# Minibinder against an anti-sigma factor antagonist: substitution log

The target is an anti-sigma factor antagonist from Armatimonadota bacterium.

Target sequence: MAEAWRVSRLQIEVKYQDNIPIIAASGECDLITSRKLKETIDNLIATGHCKIIFDFTNMTYIDSSGFRTLLDAKKKTSLKGGDIVLVSPSSPVERVYKLLHLDELIVRTDEVESAVQKLETLSCS

Starting design: SSSLEEDERELRRLIREFFRGEPGPSWPEEYREARERIIERRSGRSPSAARLRLWRIFLDVLN

Predicted structure:
């Protein structure tokens, strides 16, 4: 059972801090694996969350499908008065993030605690 | 001088080029300059208007 799940190149764990969900993702996010990320996001939003932290500290690869998933999440949460924050202190994700200047579109922090602080003041509608 | 439509078209081209794996050695500077032109055209209104337009352009290209 658990060994059969080793085919997936993306592992996702959902944690909570101050009632804000943290999606901790490790491995590779591409066209195939981003579906798992999208399902996780959609479930959180459907259960009433509008503030989501993406902890990509252990993400080793991300392509356009992964970034589209993040941008869609930002759109969906923003419509409810929330936002997303990306936590990526040092990784290949940060290289692409900086190259694309995504700091103007998606808030990034080095640590989860800082991400929580940035989201605490927002009120979901 | 270029039009807003020309500036946005150039930015879209650069985003597509990056995700196709085709960026040449000058791509980072071209991308930075293309973004700056969009920001300059919209920053006189508000910084948030520039961010919203960049958001729309990125989403359109990635769809």

All structures and binding effects on this page are computed predictions, not experimental findings.

## F58Q + L59K

F58Q + L59K is predicted to render the binder less potent at binding the target than the working design, which at this point is the starting design. Both positions sit on the binder's third helix. F58 packs against the target's L71, L100, L102 and L105, a greasy patch, while its neighbor L59 only grazes D72 and K75. The model finds no reliable placement for the mutant, so its new contacts are unknown. A likely reason for the drop is that glutamine puts a polar group where the target offers mostly hydrophobic surface. L59K changes at the same time, so the loss can't be pinned on either substitution. The starting design stays the working design.

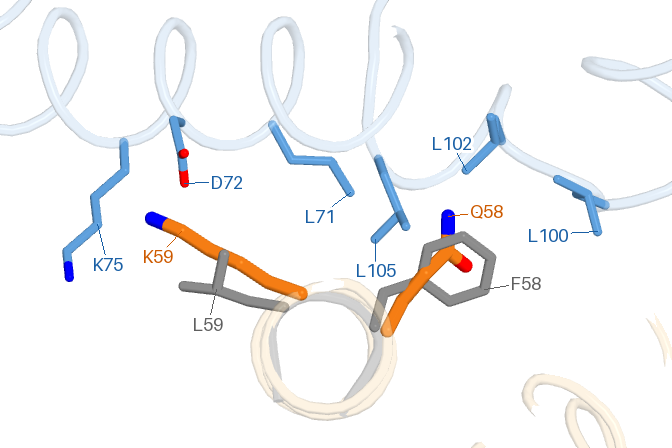
F58Q and L59K (orange) over the old side chains (gray), laid onto the earlier design's pose, with target residues L71, D72, K75, L100, L102 and L105 in blue. Dashes in these pictures mark polar contacts in a single prediction; the text follows the consensus of the predictions, so the two can differ.

## F19M + Y31F + R35M + L54Y

In the presence of F19M + Y31F + R35M + L54Y, binding to the target is predicted to be diminished. F19, on helix 1, packs on the target's D63, S64, F67 and L100. On helix 2, Y31 hydrogen-bonds to the backbone of L100 and packs on L100 and H101, and R35 packs on H101, hydrogen-bonds to it and forms a salt bridge with E104. L54, on helix 3, has only slight contact with E104 and L105. The mutant's pose is uncertain, but phenylalanine lacks the hydroxyl of Y31 and methionine lacks the charge of R35, so those polar contacts probably go. How much each of the four changes matters stays open. The working design is unchanged.

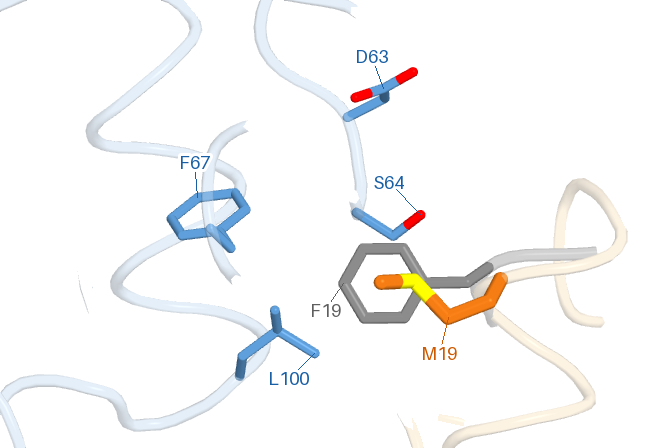
F19M, laid onto the earlier design's pose, with target residues D63, S64, F67 and L100.

## Y31L + I39V + F58L + L59N

For the Y31L + I39V + F58L + L59N mutant, we'd expect binding to be weaker than the working design's. Y31 and F58 are the two substantial contacts here: the first reaches L100 and H101 on the target, the second L71, L100, L102 and L105. I39 on helix 2 and L59 on helix 3 touch the target only lightly, at E104 and at D72 and K75 respectively. Again the model offers no dependable interface for the mutant. Leucine keeps both main positions hydrophobic but gives up two aromatic rings and the tyrosine hydroxyl, which may be part of the cost. None of the four substitutions is carried forward.

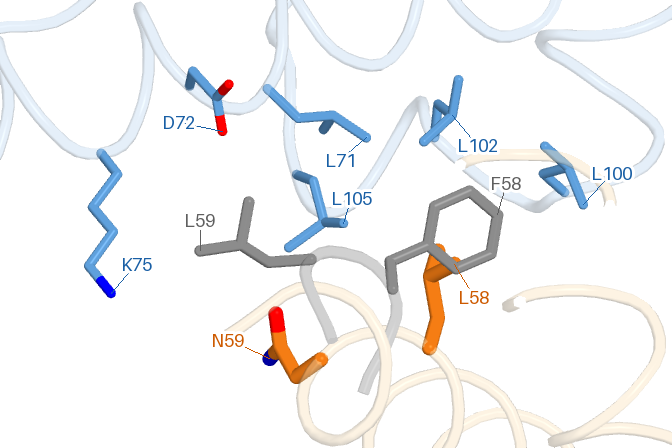
F58L and L59N, with target residues L71, D72, K75, L100, L102 and L105.

## F18P + R51A

Against the target, F18P + R51A is predicted to bind more loosely than the working design. F18 lies on helix 1 and packs on the target's V96, L99 and L100; R51 lies on helix 3 and packs on E104. Where the mutant's residues settle is unclear. Proline is a poor fit within a helix, so F18P may disturb the binder's own fold as well as removing an aromatic side chain. R51A also takes away a positive charge near an acidic residue, and the two effects can't be separated. The working design stays as it is.

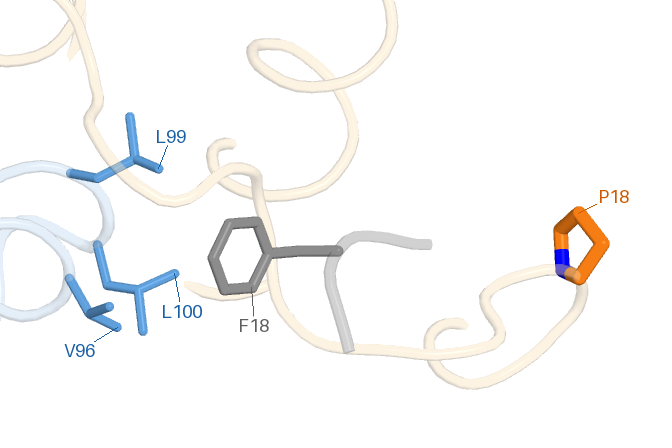
F18P, laid onto the earlier design's pose, with target residues V96, L99 and L100.

## L54A

Against the target, the L54A mutant is predicted to perform on par with the working design. This is a single substitution, so the reading is clean. L54, on helix 3, makes only fleeting contact with E104 and L105, and A54 makes no lasting contact at all. The likely reason for the flat result is that there is little contact to lose. L54A isn't kept, and the working design still has leucine here.

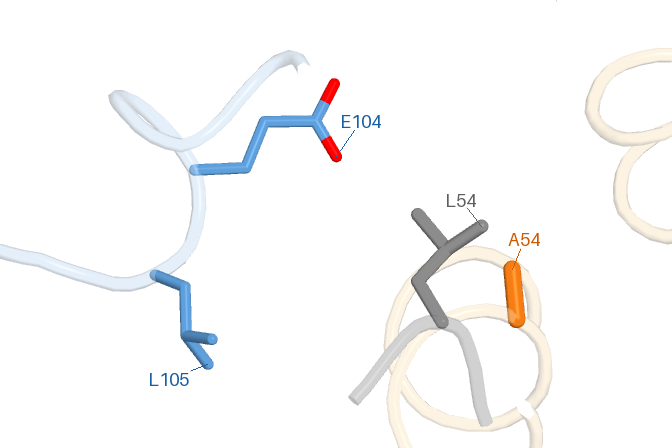
L54A, with target residues E104 and L105.

## R35D + L54Q

The interaction made by the R35D + L54Q mutant is predicted to lose strength against the working design's. R35 on helix 2 packs on the target's H101, hydrogen-bonds to it and pairs with the acidic E104. L54 adds little beside it. The mutant's contacts can't be read with confidence, but the charge logic is simple: aspartate would put a negative charge near the negative E104, where they would be expected to repel. L54Q may also contribute. Both substitutions are dropped.

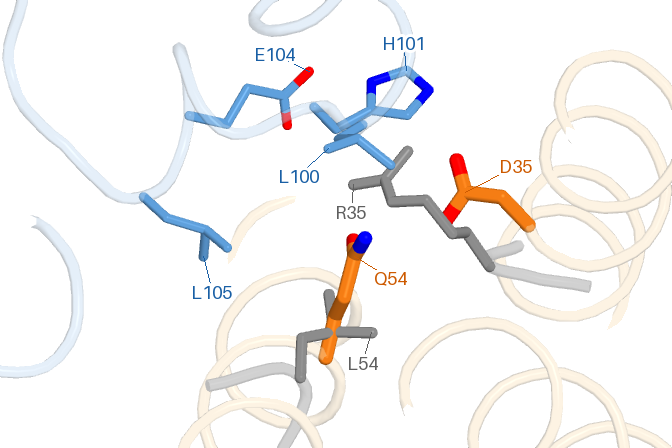
R35D and L54Q, with target residues L100, H101, E104 and L105.

## F18L + F19M + R51Q + F58H

F18L + F19M + R51Q + F58H is predicted to render the binder less potent at binding the target. Three of the four positions are phenylalanines that pack on the target: F18 on V96, L99 and L100, F19 on D63, S64, F67 and L100, and F58 on L71, L100, L102 and L105. The fourth, R51, packs on E104. No trustworthy pose emerges for the mutant. Losing several large hydrophobic rings at once probably weakens the packing, though the result doesn't say which loss counts most. The working design keeps all four original residues.

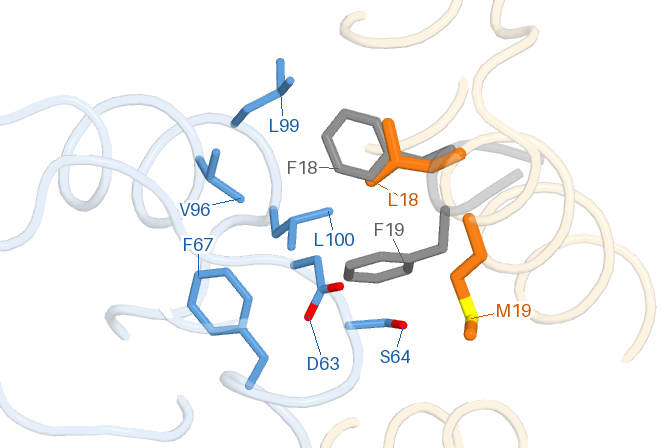
F18L and F19M, laid onto the earlier design's pose, with target residues D63, S64, F67, V96, L99 and L100.

## F18H + F19I + Y31R + L54M

In the presence of F18H + F19I + Y31R + L54M, predicted binding to the target appears diminished. F18 and F19 sit side by side on helix 1 and cover neighboring parts of the target, from V96, L99 and L100 to D63, S64 and F67. Y31 supplies the hydrogen bond to the L100 backbone, and L54 remains marginal. The mutant's own contacts are unresolved. One plausible factor is histidine at 18, which is more polar than phenylalanine and faces a hydrophobic surface, but three other changes come with it. The working design doesn't change.

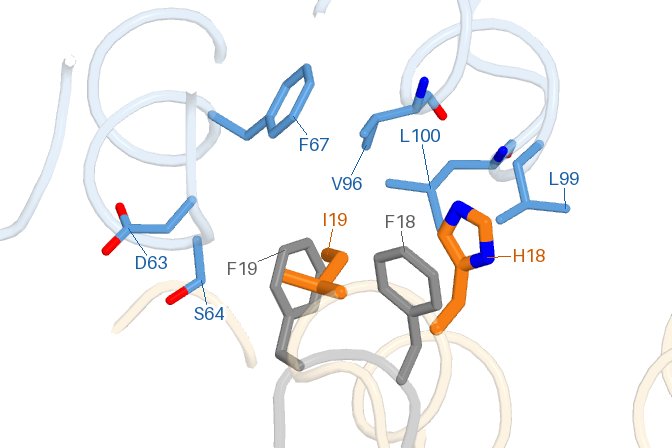
F18H and F19I, laid onto the earlier design's pose, with target residues D63, S64, F67, V96, L99 and L100.

## F18Y + R51P

For the F18Y + R51P mutant, we'd expect binding to be on par with the working design's. Here the model does place the new residues. Y18 still packs on L99 and L100 but no longer on V96, while P51 makes only glancing contact with E104 and L105. Tyrosine keeps the aromatic ring, which may be why the helix 1 contact largely survives. Since the two changes come together, a small gain from one could hide a small loss from the other. Neither is carried forward.

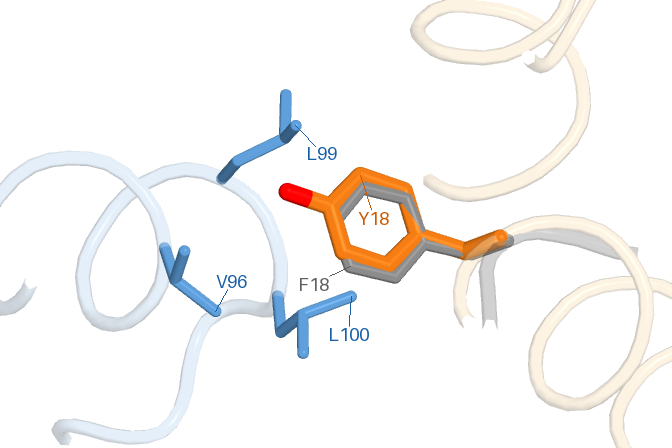
F18Y, with target residues V96, L99 and L100.

## F58Y

On this binder, F58Y is predicted to bind the target just as tightly as the working design. Phenylalanine at 58 packs on L71, L100, L102 and L105. Tyrosine packs only on L100 but adds a hydrogen bond to that residue's backbone, and the binder's L62 picks up packing on L71. The new polar contact may roughly offset the lost packing. As a lone substitution, this shows that position 58 can tolerate a tyrosine. F58 stays in the working design.

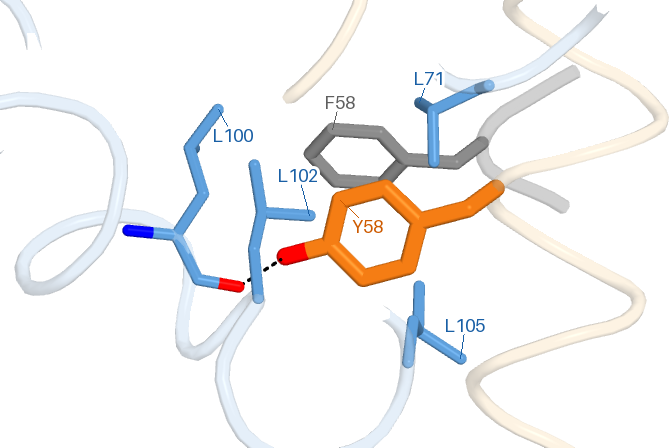
F58Y, with target residues L71, L100, L102 and L105.

## W55A + F58V

Against the target, the W55A + F58V mutant is predicted to perform worse than the working design. W55, on helix 3, packs on the target's K74 and K75, and F58 fills its usual place among L71, L100, L102 and L105. The model doesn't settle on a pose for the mutant. Both replacements are much smaller than the aromatic residues they replace, so lost packing is the likely cause, shared between them in unknown proportion. W55 and F58 both stay.

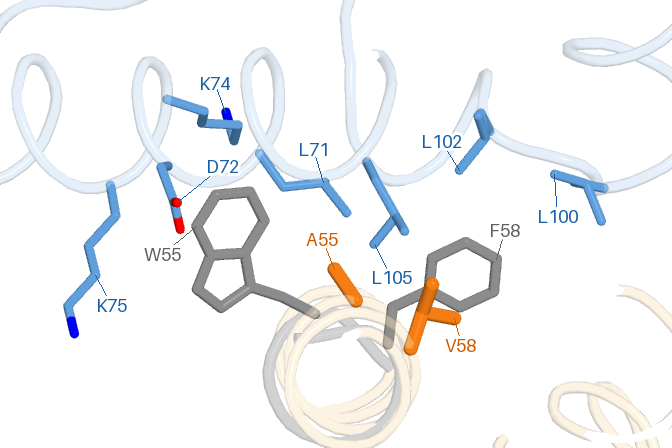
W55A and F58V, laid onto the earlier design's pose, with target residues L71, D72, K74, K75, L100, L102 and L105.

## N63Q

The interaction made by the N63Q mutant is predicted to gain strength over the working design's. Residue 63 is the binder's last, in the loop after helix 3. N63 brushes the target's R68, and Q63 brushes K75 instead. Both contacts are slight and the two side chains are chemically alike, so the contacts don't really explain the gain. N63Q is carried forward, and the working design now ends in glutamine.

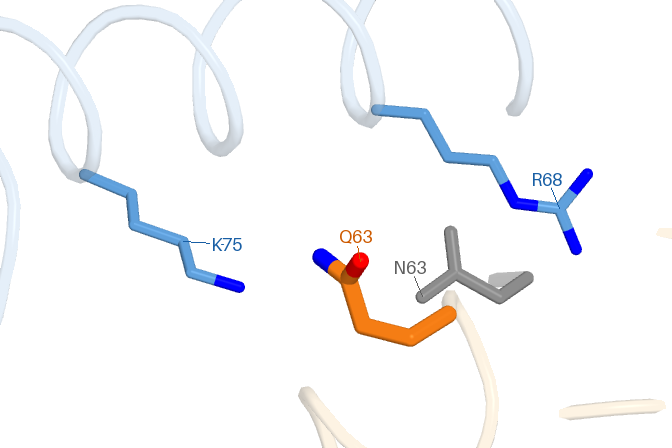
N63Q, with target residues R68 and K75.

## R35F + I39F + S43A + W55L

R35F + I39F + S43A + W55L is predicted to render the binder far more potent at binding the target. In the current model, R35 packs on H101 and pairs with E104, and W55 packs on H101, L102, E104 and L105 with a hydrogen bond to E104, a different placement from the one in the starting design. After the change, F35 packs on H101 and E104, F39 gains packing on E104, and L55 packs on L71, K74 and K75. S43 has no lasting target contact before or after. Elsewhere, R51 gains a hydrogen bond to the backbone of E104, and L59 now packs on R68 and D72. The broader packing probably outweighs the lost polar contacts, but no single substitution can claim the credit. All four join N63Q in the working design.

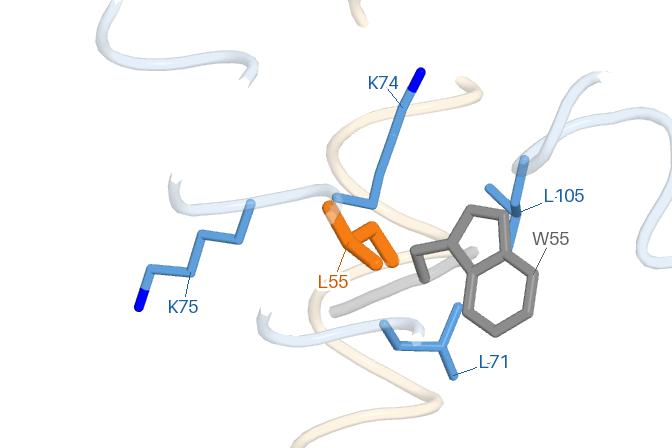
W55L, with the old binder laid onto the new pose and target residues L71, K74, K75 and L105.

## F19T + F35Y

In the presence of F19T + F35Y, predicted binding to the target appears severely diminished. F19 now packs on D63, S64, F67, V96 and L100, and F35 on H101 and E104. The mutant's contacts can't be assigned with confidence. Threonine is far smaller than phenylalanine and carries no ring, so it probably leaves much of that surface uncovered. F35Y is the milder change on paper, but its share isn't isolated. Both phenylalanines stay.

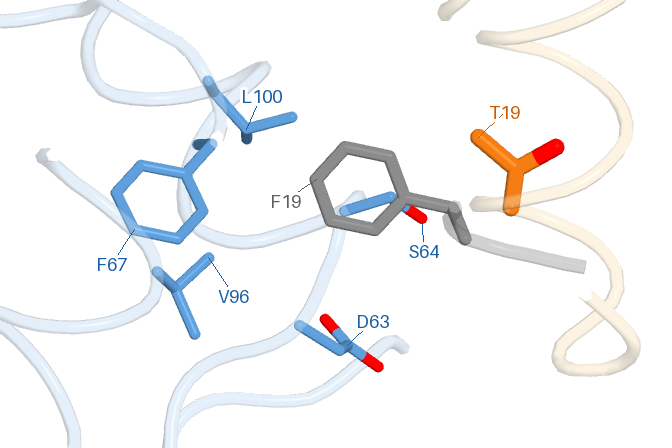
F19T, with target residues D63, S64, F67, V96 and L100.

## F39K + L54H

For the F39K + L54H mutant, we'd expect binding to be weaker than the working design's. K39 still packs on E104 and adds a salt bridge to it, which looks attractive by itself. However, R51 loses both its salt bridge with E104 and its hydrogen bond to that residue's backbone. One possible reading is that the two positive side chains compete for the same acidic residue. At 54, histidine touches L105 as lightly as leucine does. Neither substitution is kept.

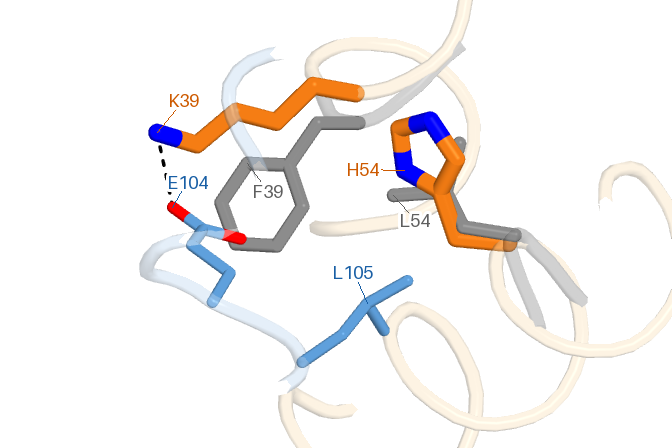
F39K and L54H, with target residues E104 and L105.

## P28A + A34V

On this binder, P28A + A34V is predicted to bind the target more tightly than the working design. Both positions are on helix 2. P28 packs on L99 in the starting design's model but has no steady target contact in the current one, and neither does A34. The new alanine and valine don't touch the target either, so the contacts leave the gain unexplained. An effect on the binder's own helix is possible, but nothing here tests it. Both substitutions are carried forward.

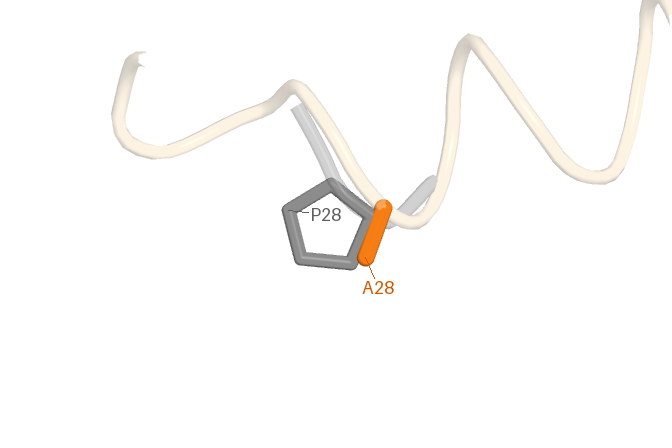
P28A on the binder, with no target residue close enough to be drawn.

## Final design

The best design overall carries N63Q, R35F, I39F, S43A, W55L, P28A and A34V, and is predicted to bind far more strongly than the starting design.

Final design: SSSLEEDERELRRLIREFFRGEPGPSWAEEYREVFERIFERRAGRSPSAARLRLLRIFLDVLQ

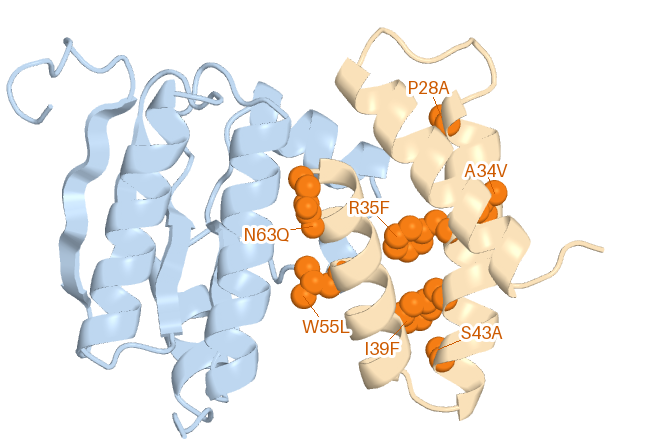
The whole final complex, with the target in pale blue, the binder in pale orange and the side chains that differ from the start as orange spheres.

## What this target wants from a binder

The predictions favor a broad hydrophobic face built from all three helices. On helix 1, F18 and F19 cover the target's V96, L99, L100 and F67. Position 18 seems to accept tyrosine, while every mutant that replaces F19 is predicted to be worse, though always alongside other changes. On helix 3, F58 sits among L71, L100, L102 and L105. Tyrosine alone holds level there, whereas the mutants with smaller or more polar residues all fall behind, again in company.

On helix 2, Y31 is best left alone: it combines packing with a hydrogen bond to the L100 backbone, and no mutant that changes it keeps pace. Positions 35 and 39 favor phenylalanine near H101 and E104, and leucine at 55 suits L71 and the lysines K74 and K75, with the caveat that these three arrive together.

Near E104, the predictions favor keeping R51 as the positive partner, although the mutant with proline there holds level. Things to avoid are a negative charge at 35, a lysine at 39 that may compete with R51, and shrinking the phenylalanines at the core. Position 54 matters little when cut to alanine. Finally, some predicted gains, at 63 and at 28 with 34, have no clear basis in the contacts, so they're weaker lessons to carry to another design.